Reviewing nanobody variants against an archaeal DUF2007 protein

The target is a DUF2007 domain-containing protein from a Candidatus Aenigmatarchaeota archaeon, and the sequence used may be one domain of it.

Target sequence: MDAVFFIKKERYENIKNMLLSDDMVSRQSLDFRDNKVLGMENEGYYLKISGSKESIEKARKIIGSSGKELIGKEKELILKKINEQENDAVAGFGNIFG

The binder is a 116-residue nanobody, numbered sequentially along its chain.

Starting design: EVQLVESGGGLVQAGGSLGLSCSASGLTLSDGTNGWYRQAPGKQREFVARILSGGKTYYADTVKGRFTISRDNAKNTVYLQMNSLKPEDTAVYYCSSLGQDASQYWGQGTLVTVSS

The two are predicted to dock like this:
């Protein structure tokens, strides 16, 4: 499962450290992106978490009112931007996978 | 300027072992969280392993027991020892670092190919 959160700028360092040190959440894929790196104007950060339903729920609880979970088109936009950056990197390796 | 440079990728037979390293410049790896991710063509980039500033480690279920992440603070280098390799481990492996600044840094990647 994938989930995308926005995290308020002023809460980011505390939330980041709590997520990274949580035994359940830190075993999952965590991708933190500054809004500016993704071309977004709002102050703050995005987190993409890929993992179990339970880990995502734990992350949701940790974030709480320090951010919000993105859904629908807003979620898909952020996922698209992240995927484009990652796929461009892999494409640079060409046909080496045969 | 921050640079992460992976090395150690190559072709290996199934059941074999391979060690990757990631040398850092422009930041101190032990001040932050470091990790390895991998991506095969047409797949999402997936988490492999993480080591926190305090040295605690985490692994994806798919590699737990086969892969070991470690860090040499004196060399400012993070490692991934991969044992019991399987064809499904074939991917470009990326080093990452998440320090005090806002975004993760990524290396250029190193290709690991596991043949049957």
């Amino acid at each position: 499962m994938d989930a995308v959160f926005f995290i308020k700028k002023e809460r980011y360092e505390n939330i980041k450290n709590m997520l990274l040190s949580d035994d359940m959440v830190s075993r999952q894929s965590l991708d933190f992106r500054d809004n500016k790196v993704l071309g977004m104007e709002n102050e703050g950060y995005y987190l993409k978490i890929s993992g179990s339903k339970e880990s995502i729920e734990k992350a949701r609880k940790i974030i709480g009112s320090s951010g919000k979970e993105l859904i629908g088109k807003e979620k898909e936009l952020i996922l698209k931007k992240i995927n484009e950056q990652e796929n461009d990197a892999v494409a640079g390796f060409g046909n080496i996978f045969g | 300027e921050v640079q992460l440079v992976e090395s150690g990728g190559g072709l290996v037979q199934a059941g074999g072992s391979l060690g990757l390293s990631c040398s850092a410049s422009g930041l101190t790896l032990s001040d932050g969280t470091n990790g390895w991710y991998r991506q095969a063509p047409g797949k999402q980039r997936e988490f492999v392993a993480r080591i926190l500033s305090g040295g605690k480690t985490y692994y994806a279920d798919t590699v737990k027991g086969r892969f070991t992440i470690s860090r040499d603070n004196a060399k400012n280098t993070v490692y991934l020892q991969m044992n019991s390799l399987k064809p499904e481990d074939t991917a470009v492996y990326y080093c990452s670092s998440l320090g005090q600044d806002a975004s993760q840094y990524w290396g250029q990647g190193t290709l690991v190919t596991v043949s049957s």

The site runs from the target's helical Y12, E13, K16, L20 and S21, through D23, S26, R27 and Q28, into a strand spanning S29 to D34, with Y45 on another strand. The binder's CDR2 faces the stretch from L20 to L30, and its CDR3 meets the helix and strand. All structures and binding changes here are computed predictions, not measurements. Each mutant is compared with the template, the best design up to that point.

R to K at position 50, in CDR2, versus the template gives a large predicted advantage to the template. The binder's R50 lies against target L20 and L30 and hydrogen-bonds to the backbone of S26 and Q28. The mutant cannot be placed reliably. Lysine keeps the charge but lacks arginine's broad guanidinium group, so charge alone appears insufficient.

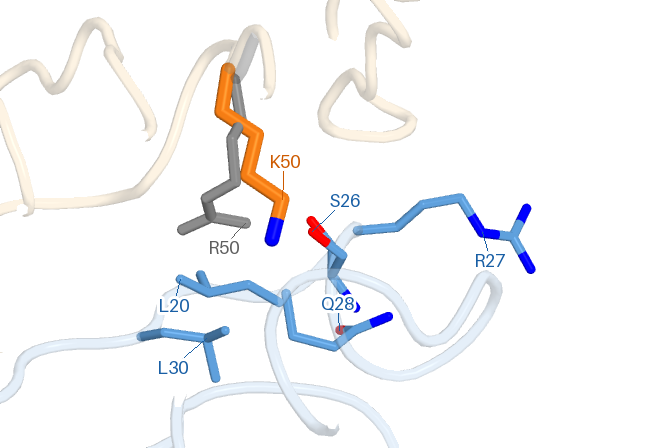
R to K at position 50, overlaid on the template's pose near target L20, S26, Q28 and L30, with the old side chain gray, the new one orange and target residues blue. In every panel, a dashed line is a polar contact in that particular model; the text follows the consensus of the predictions, so the two can differ.

Checked in silico, Y to S at position 58, also in CDR2, looks like a major downgrade. The tyrosine rests against target D23, S26 and R27, whereas the serine mutant has no dependable pose. Serine keeps a hydroxyl but probably cannot cover the surface that the ring does.

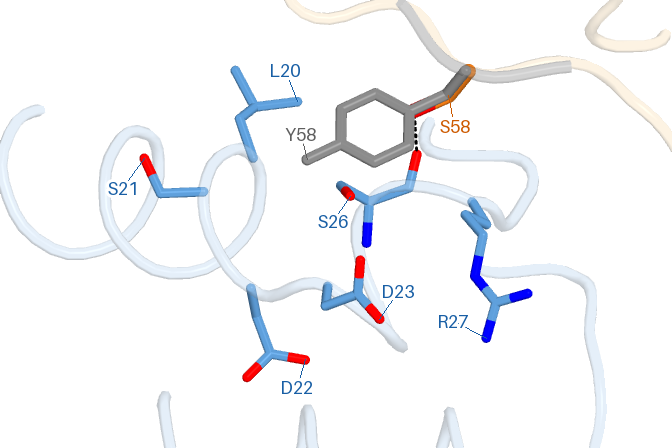
Y to S at position 58, beside target D23, S26 and R27.

With Y to N at position 58, predicted affinity decreases. The drop is smaller than with serine, though the pose is again uncertain. A short polar amide seems a poor substitute for a flat ring against target D23, S26 and R27.

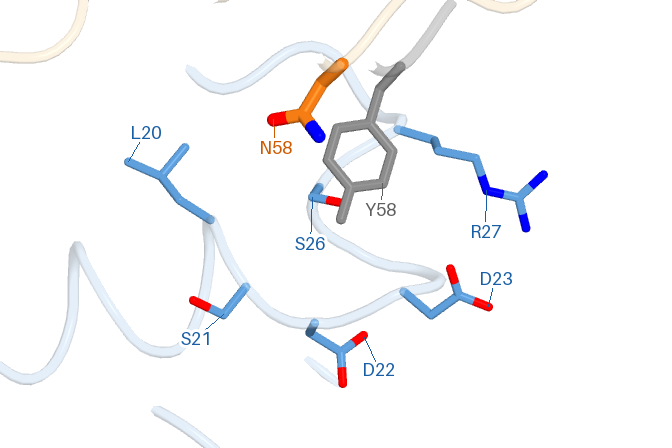
Y to N at position 58, beside target D23, S26 and R27.

Swapping R to E at position 50 is expected to leave a much weaker binder. No trustworthy pose emerges. Glutamate cannot donate the hydrogen bonds that arginine offers the backbone of target S26 and Q28, and its negative charge would likely sit badly near carbonyl oxygens.

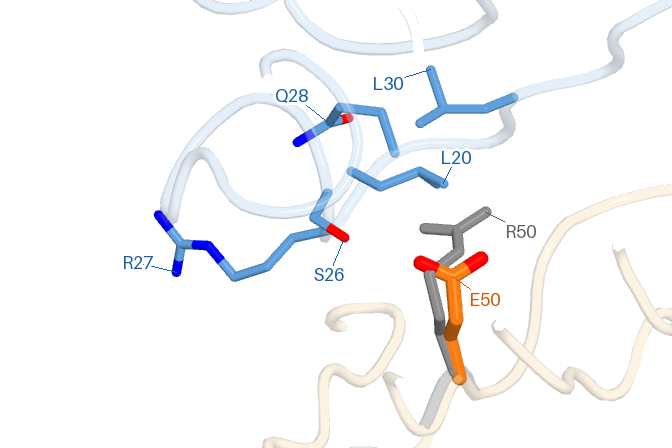
E in place of R at position 50, overlaid on the template's pose near target L20, S26, Q28 and L30.

Grafting S to D at position 103, in CDR3, onto the template leaves its modelled grip about the same. Serine hydrogen-bonds to the backbone of target D34, while aspartate gives up that bond and puts a like charge near D34. Both changes look unfavorable, so the contacts do not explain the tie. The template keeps its serine.

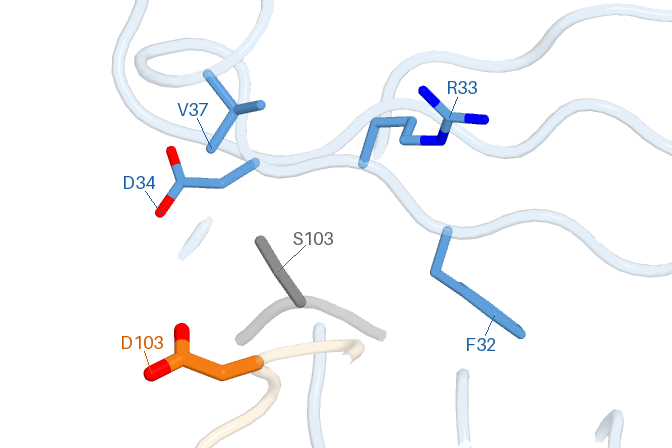
S to D at position 103, near target R33 and D34.

For Y to D at position 58, the computed advantage lies heavily with the template. The mutant's placement is unreliable. Aspartate removes the ring, as serine and asparagine do, and may also be repelled by target D23.

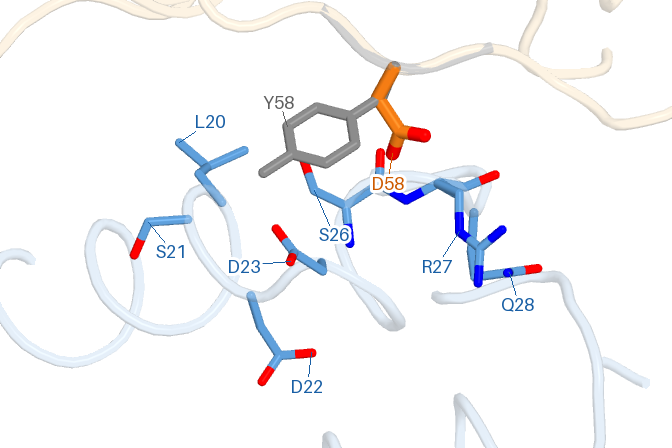
Y to D at position 58, overlaid on the template's pose by target D23, S26 and R27.

In silico, Q to R at position 100, in CDR3, looks like an upgrade. Glutamine only grazes target E13 and K16, and arginine only grazes E13. Attraction to that glutamate is plausible, but no salt bridge appears, so the reason is uncertain. This mutant becomes the template.

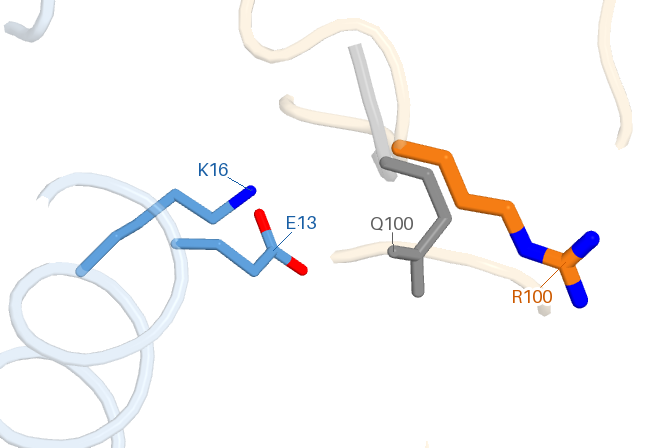
Q to R at position 100, near target E13 and K16.

With T to G at position 33, L to I at 52, Y to G at 58 and S to N at 103, predicted affinity falls sharply. In the template, the binder's T33 in CDR1 and L52 in CDR2 both touch target L20. Y58 covers its usual patch and here hydrogen-bonds to D23, while S103 just brushes D34. The mutant has no credible pose. Losing the ring at 58 fits the earlier losses, but the replacements cannot be judged separately.

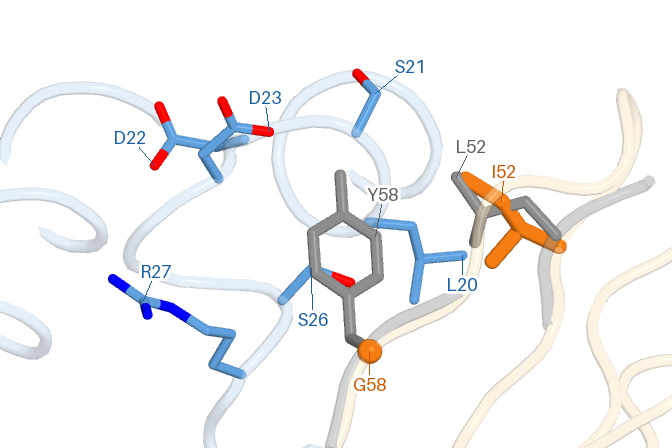
Y to G at position 58 and L to I at 52, overlaid on the template's pose near target L20, D23, S26 and R27.

Swapping R to L at position 50, Y to T at 59, L to M at 98 and R to H at 100 is predicted to make a far weaker binder. The binder's Y59 and R100 have only glancing contact with target R27 and E13, respectively, while L98 leans on K16 and F32. The mutant's pose is unresolved. Leucine cannot reproduce the hydrogen bonds of R50, making it a likely cause, though the others may contribute.

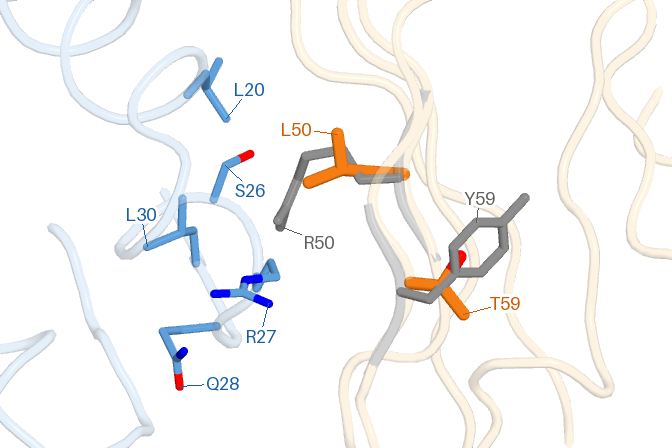
R to L at position 50 and Y to T at 59, overlaid on the template's pose near target L20, S26, R27 and Q28.

Grafting A to S at position 102, in CDR3, onto the template improves its predicted grip. Either residue hydrogen-bonds through its backbone to target Y12, so the new hydroxyl has no evident partner. Elsewhere, the binder's L98 gains contact with target L20, and Q104 gains a hydrogen bond to the backbone of L30. The benefit may come from a small resettling of the loop. The replacement is carried forward.

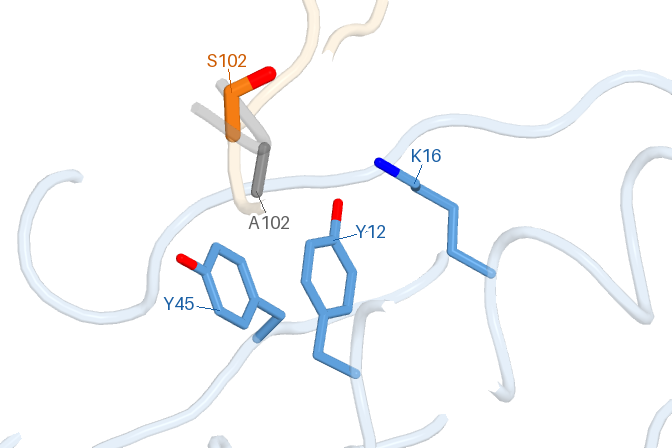
A to S at position 102, near target Y12, K16 and Y45.

Set against the template, Y to F at position 58, L to I at 98, G to P at 99 and Q to I at 104 give the mutant the predicted advantage. Phenylalanine loses tyrosine's hydrogen bonds to target D23 and the S21 backbone, but lies against S21, D23, S26 and R27. I98 keeps leucine's contacts with K16, L20 and F32. P99 keeps the backbone hydrogen bond to K16 and may stiffen CDR3. I104 gives up glutamine's side-chain bonds to the L30 and F32 backbone but retains main-chain pairing with F32, which suits a strand-favoring residue.

The binder also loses contacts from Q39 to target N87, R45 to E86 and R50 to L30. No single replacement can take the credit, but the hydroxyl at 58 appears dispensable in this setting. All four enter the template.

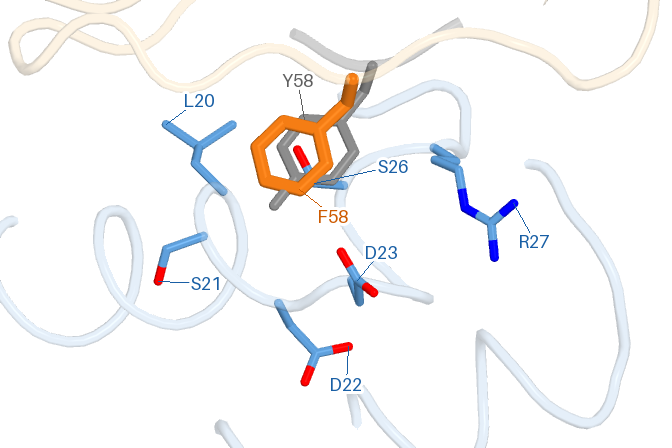
Y to F at position 58, beside target S21, D23, S26 and R27.

Checked computationally, D to I at position 101, in CDR3, looks like a downgrade. Aspartate sits near the like charge of target E13, yet its backbone hydrogen-bonds to E13 and Y45. Isoleucine touches E13 but loses those bonds. The backbone bond to target K16 shifts from the binder's P99 to R100, and R45 regains contact with target E86. Preserving the loop's shape seems to matter more than removing the repulsion.

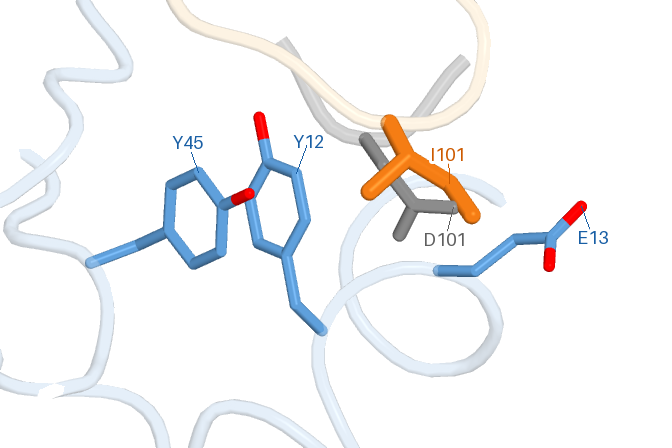
D to I at position 101, near target Y12, E13 and Y45.

With R to S at position 50, computed affinity decreases steeply. In this template, arginine touches target L20 and hydrogen-bonds to both the backbone and side chain of S26. The mutant yields no convincing pose, and serine is probably too short to reach those partners.

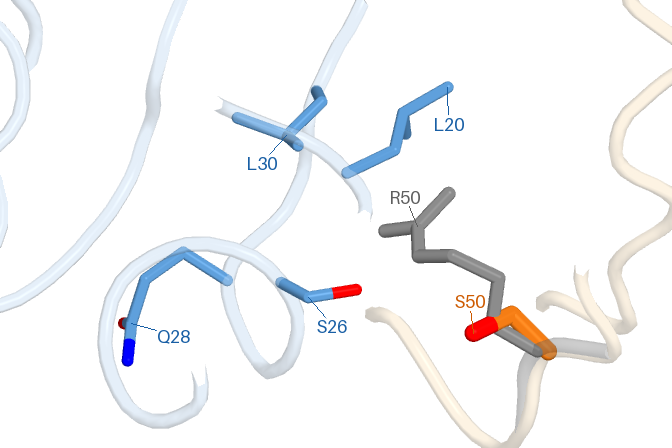
R to S at position 50, overlaid on the template's pose near target L20, S26 and Q28.

Swapping S to A at position 103 should leave a roughly equal binder, by prediction. Serine touches target R33 and hydrogen-bonds to the D34 backbone. Alanine loses the bond but nestles against R33, D34 and Y45. The binder's R45 also regains target E86, and K56 forms a salt bridge with D23. As with aspartate, the serine's bond appears expendable. The template is unchanged.

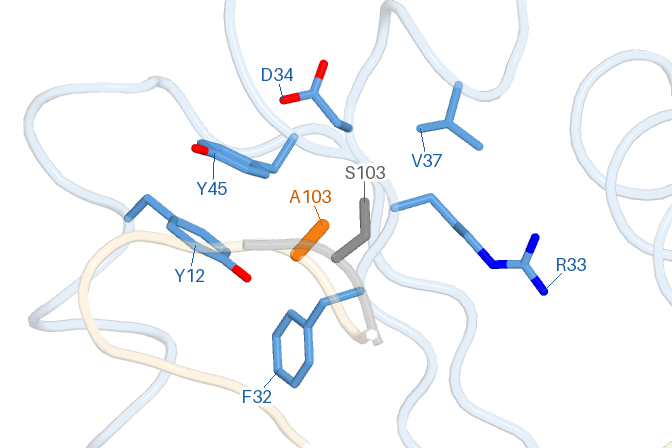
S to A at position 103, near target R33, D34 and Y45.

Grafting T to N at position 33, F to W at 58, D to S at 101 and S to G at 103 onto the template greatly loosens its modelled grip. The mutant cannot be positioned with confidence. The replacements alter residues that meet target L20, the S21 to R27 patch, E13 and Y45, and R33 and D34, respectively. Tryptophan may be too bulky, or CDR3 may lose its shape, but neither cause is isolated.

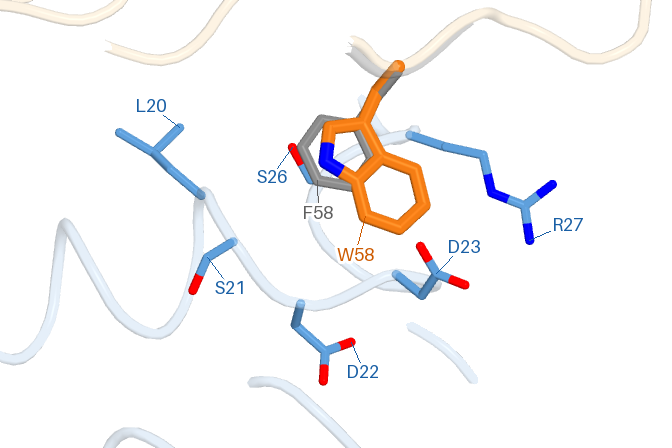
F to W at position 58, overlaid on the template's pose by target S21, D23, S26 and R27.

For L to I at position 52, F to E at 58, R to Y at 100 and I to Y at 104, the prediction strongly favors the template. There, the binder's L52 touches target L20 and S21, R100 rests against E13, and I104 pairs with the F32 backbone. The mutant's pose is doubtful. Trading the ring at 58 for an acid near target D23 echoes the aspartate result, although the other replacements may share the blame.

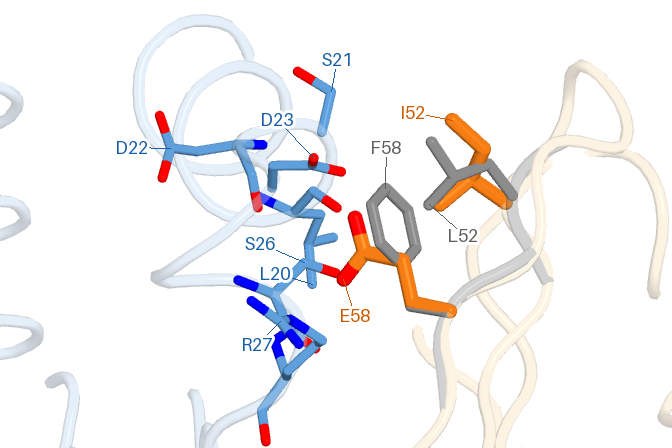
F to E at position 58 and L to I at 52, overlaid on the template's pose near target L20, S21, D23 and R27.

The best design carries Y to F at position 58, L to I at 98, G to P at 99, Q to R at 100, A to S at 102 and Q to I at 104. It is predicted to bind far better than the starting design, with a confidently modelled interface.

Final design: EVQLVESGGGLVQAGGSLGLSCSASGLTLSDGTNGWYRQAPGKQREFVARILSGGKTFYADTVKGRFTISRDNAKNTVYLQMNSLKPEDTAVYYCSSIPRDSSIYWGQGTLVTVSS

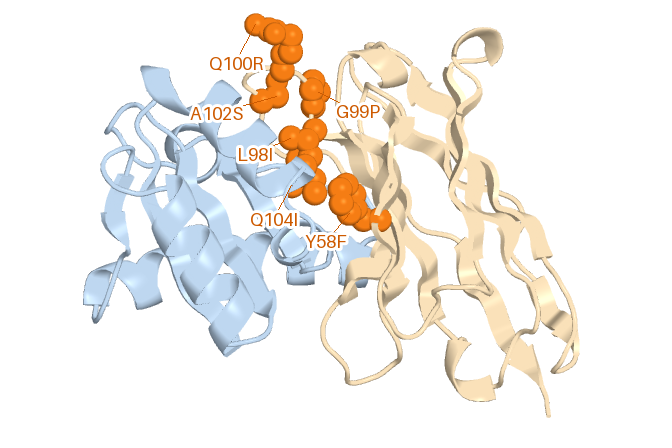
The final complex, with the target pale blue, the binder pale orange and side chains that differ from the start as orange spheres.

The predictions favor a binder anchored by CDR2, with arginine at position 50 reaching target L20 and S26, and a phenylalanine or tyrosine ring at 58 covering D23, S26 and R27. The binder's T33, L52 and I98 surround target L20. Framework Y37 and F47 meet the stretch from R27 to L30, and D61 forms a salt bridge with R27, though these framework positions are untested.

In CDR3, the predictions favor arginine at 100 near target E13, serine at 102, and a loop that keeps its backbone hydrogen bonds to Y12, E13, K16, F32 and Y45. I98, P99 and I104 are supported only as a group with F58, while position 103 accepts serine, alanine or aspartate. They argue against replacing R50, even with lysine, against small polar or acidic residues at 58, and against trading D101 for isoleucine to relieve an apparent charge clash.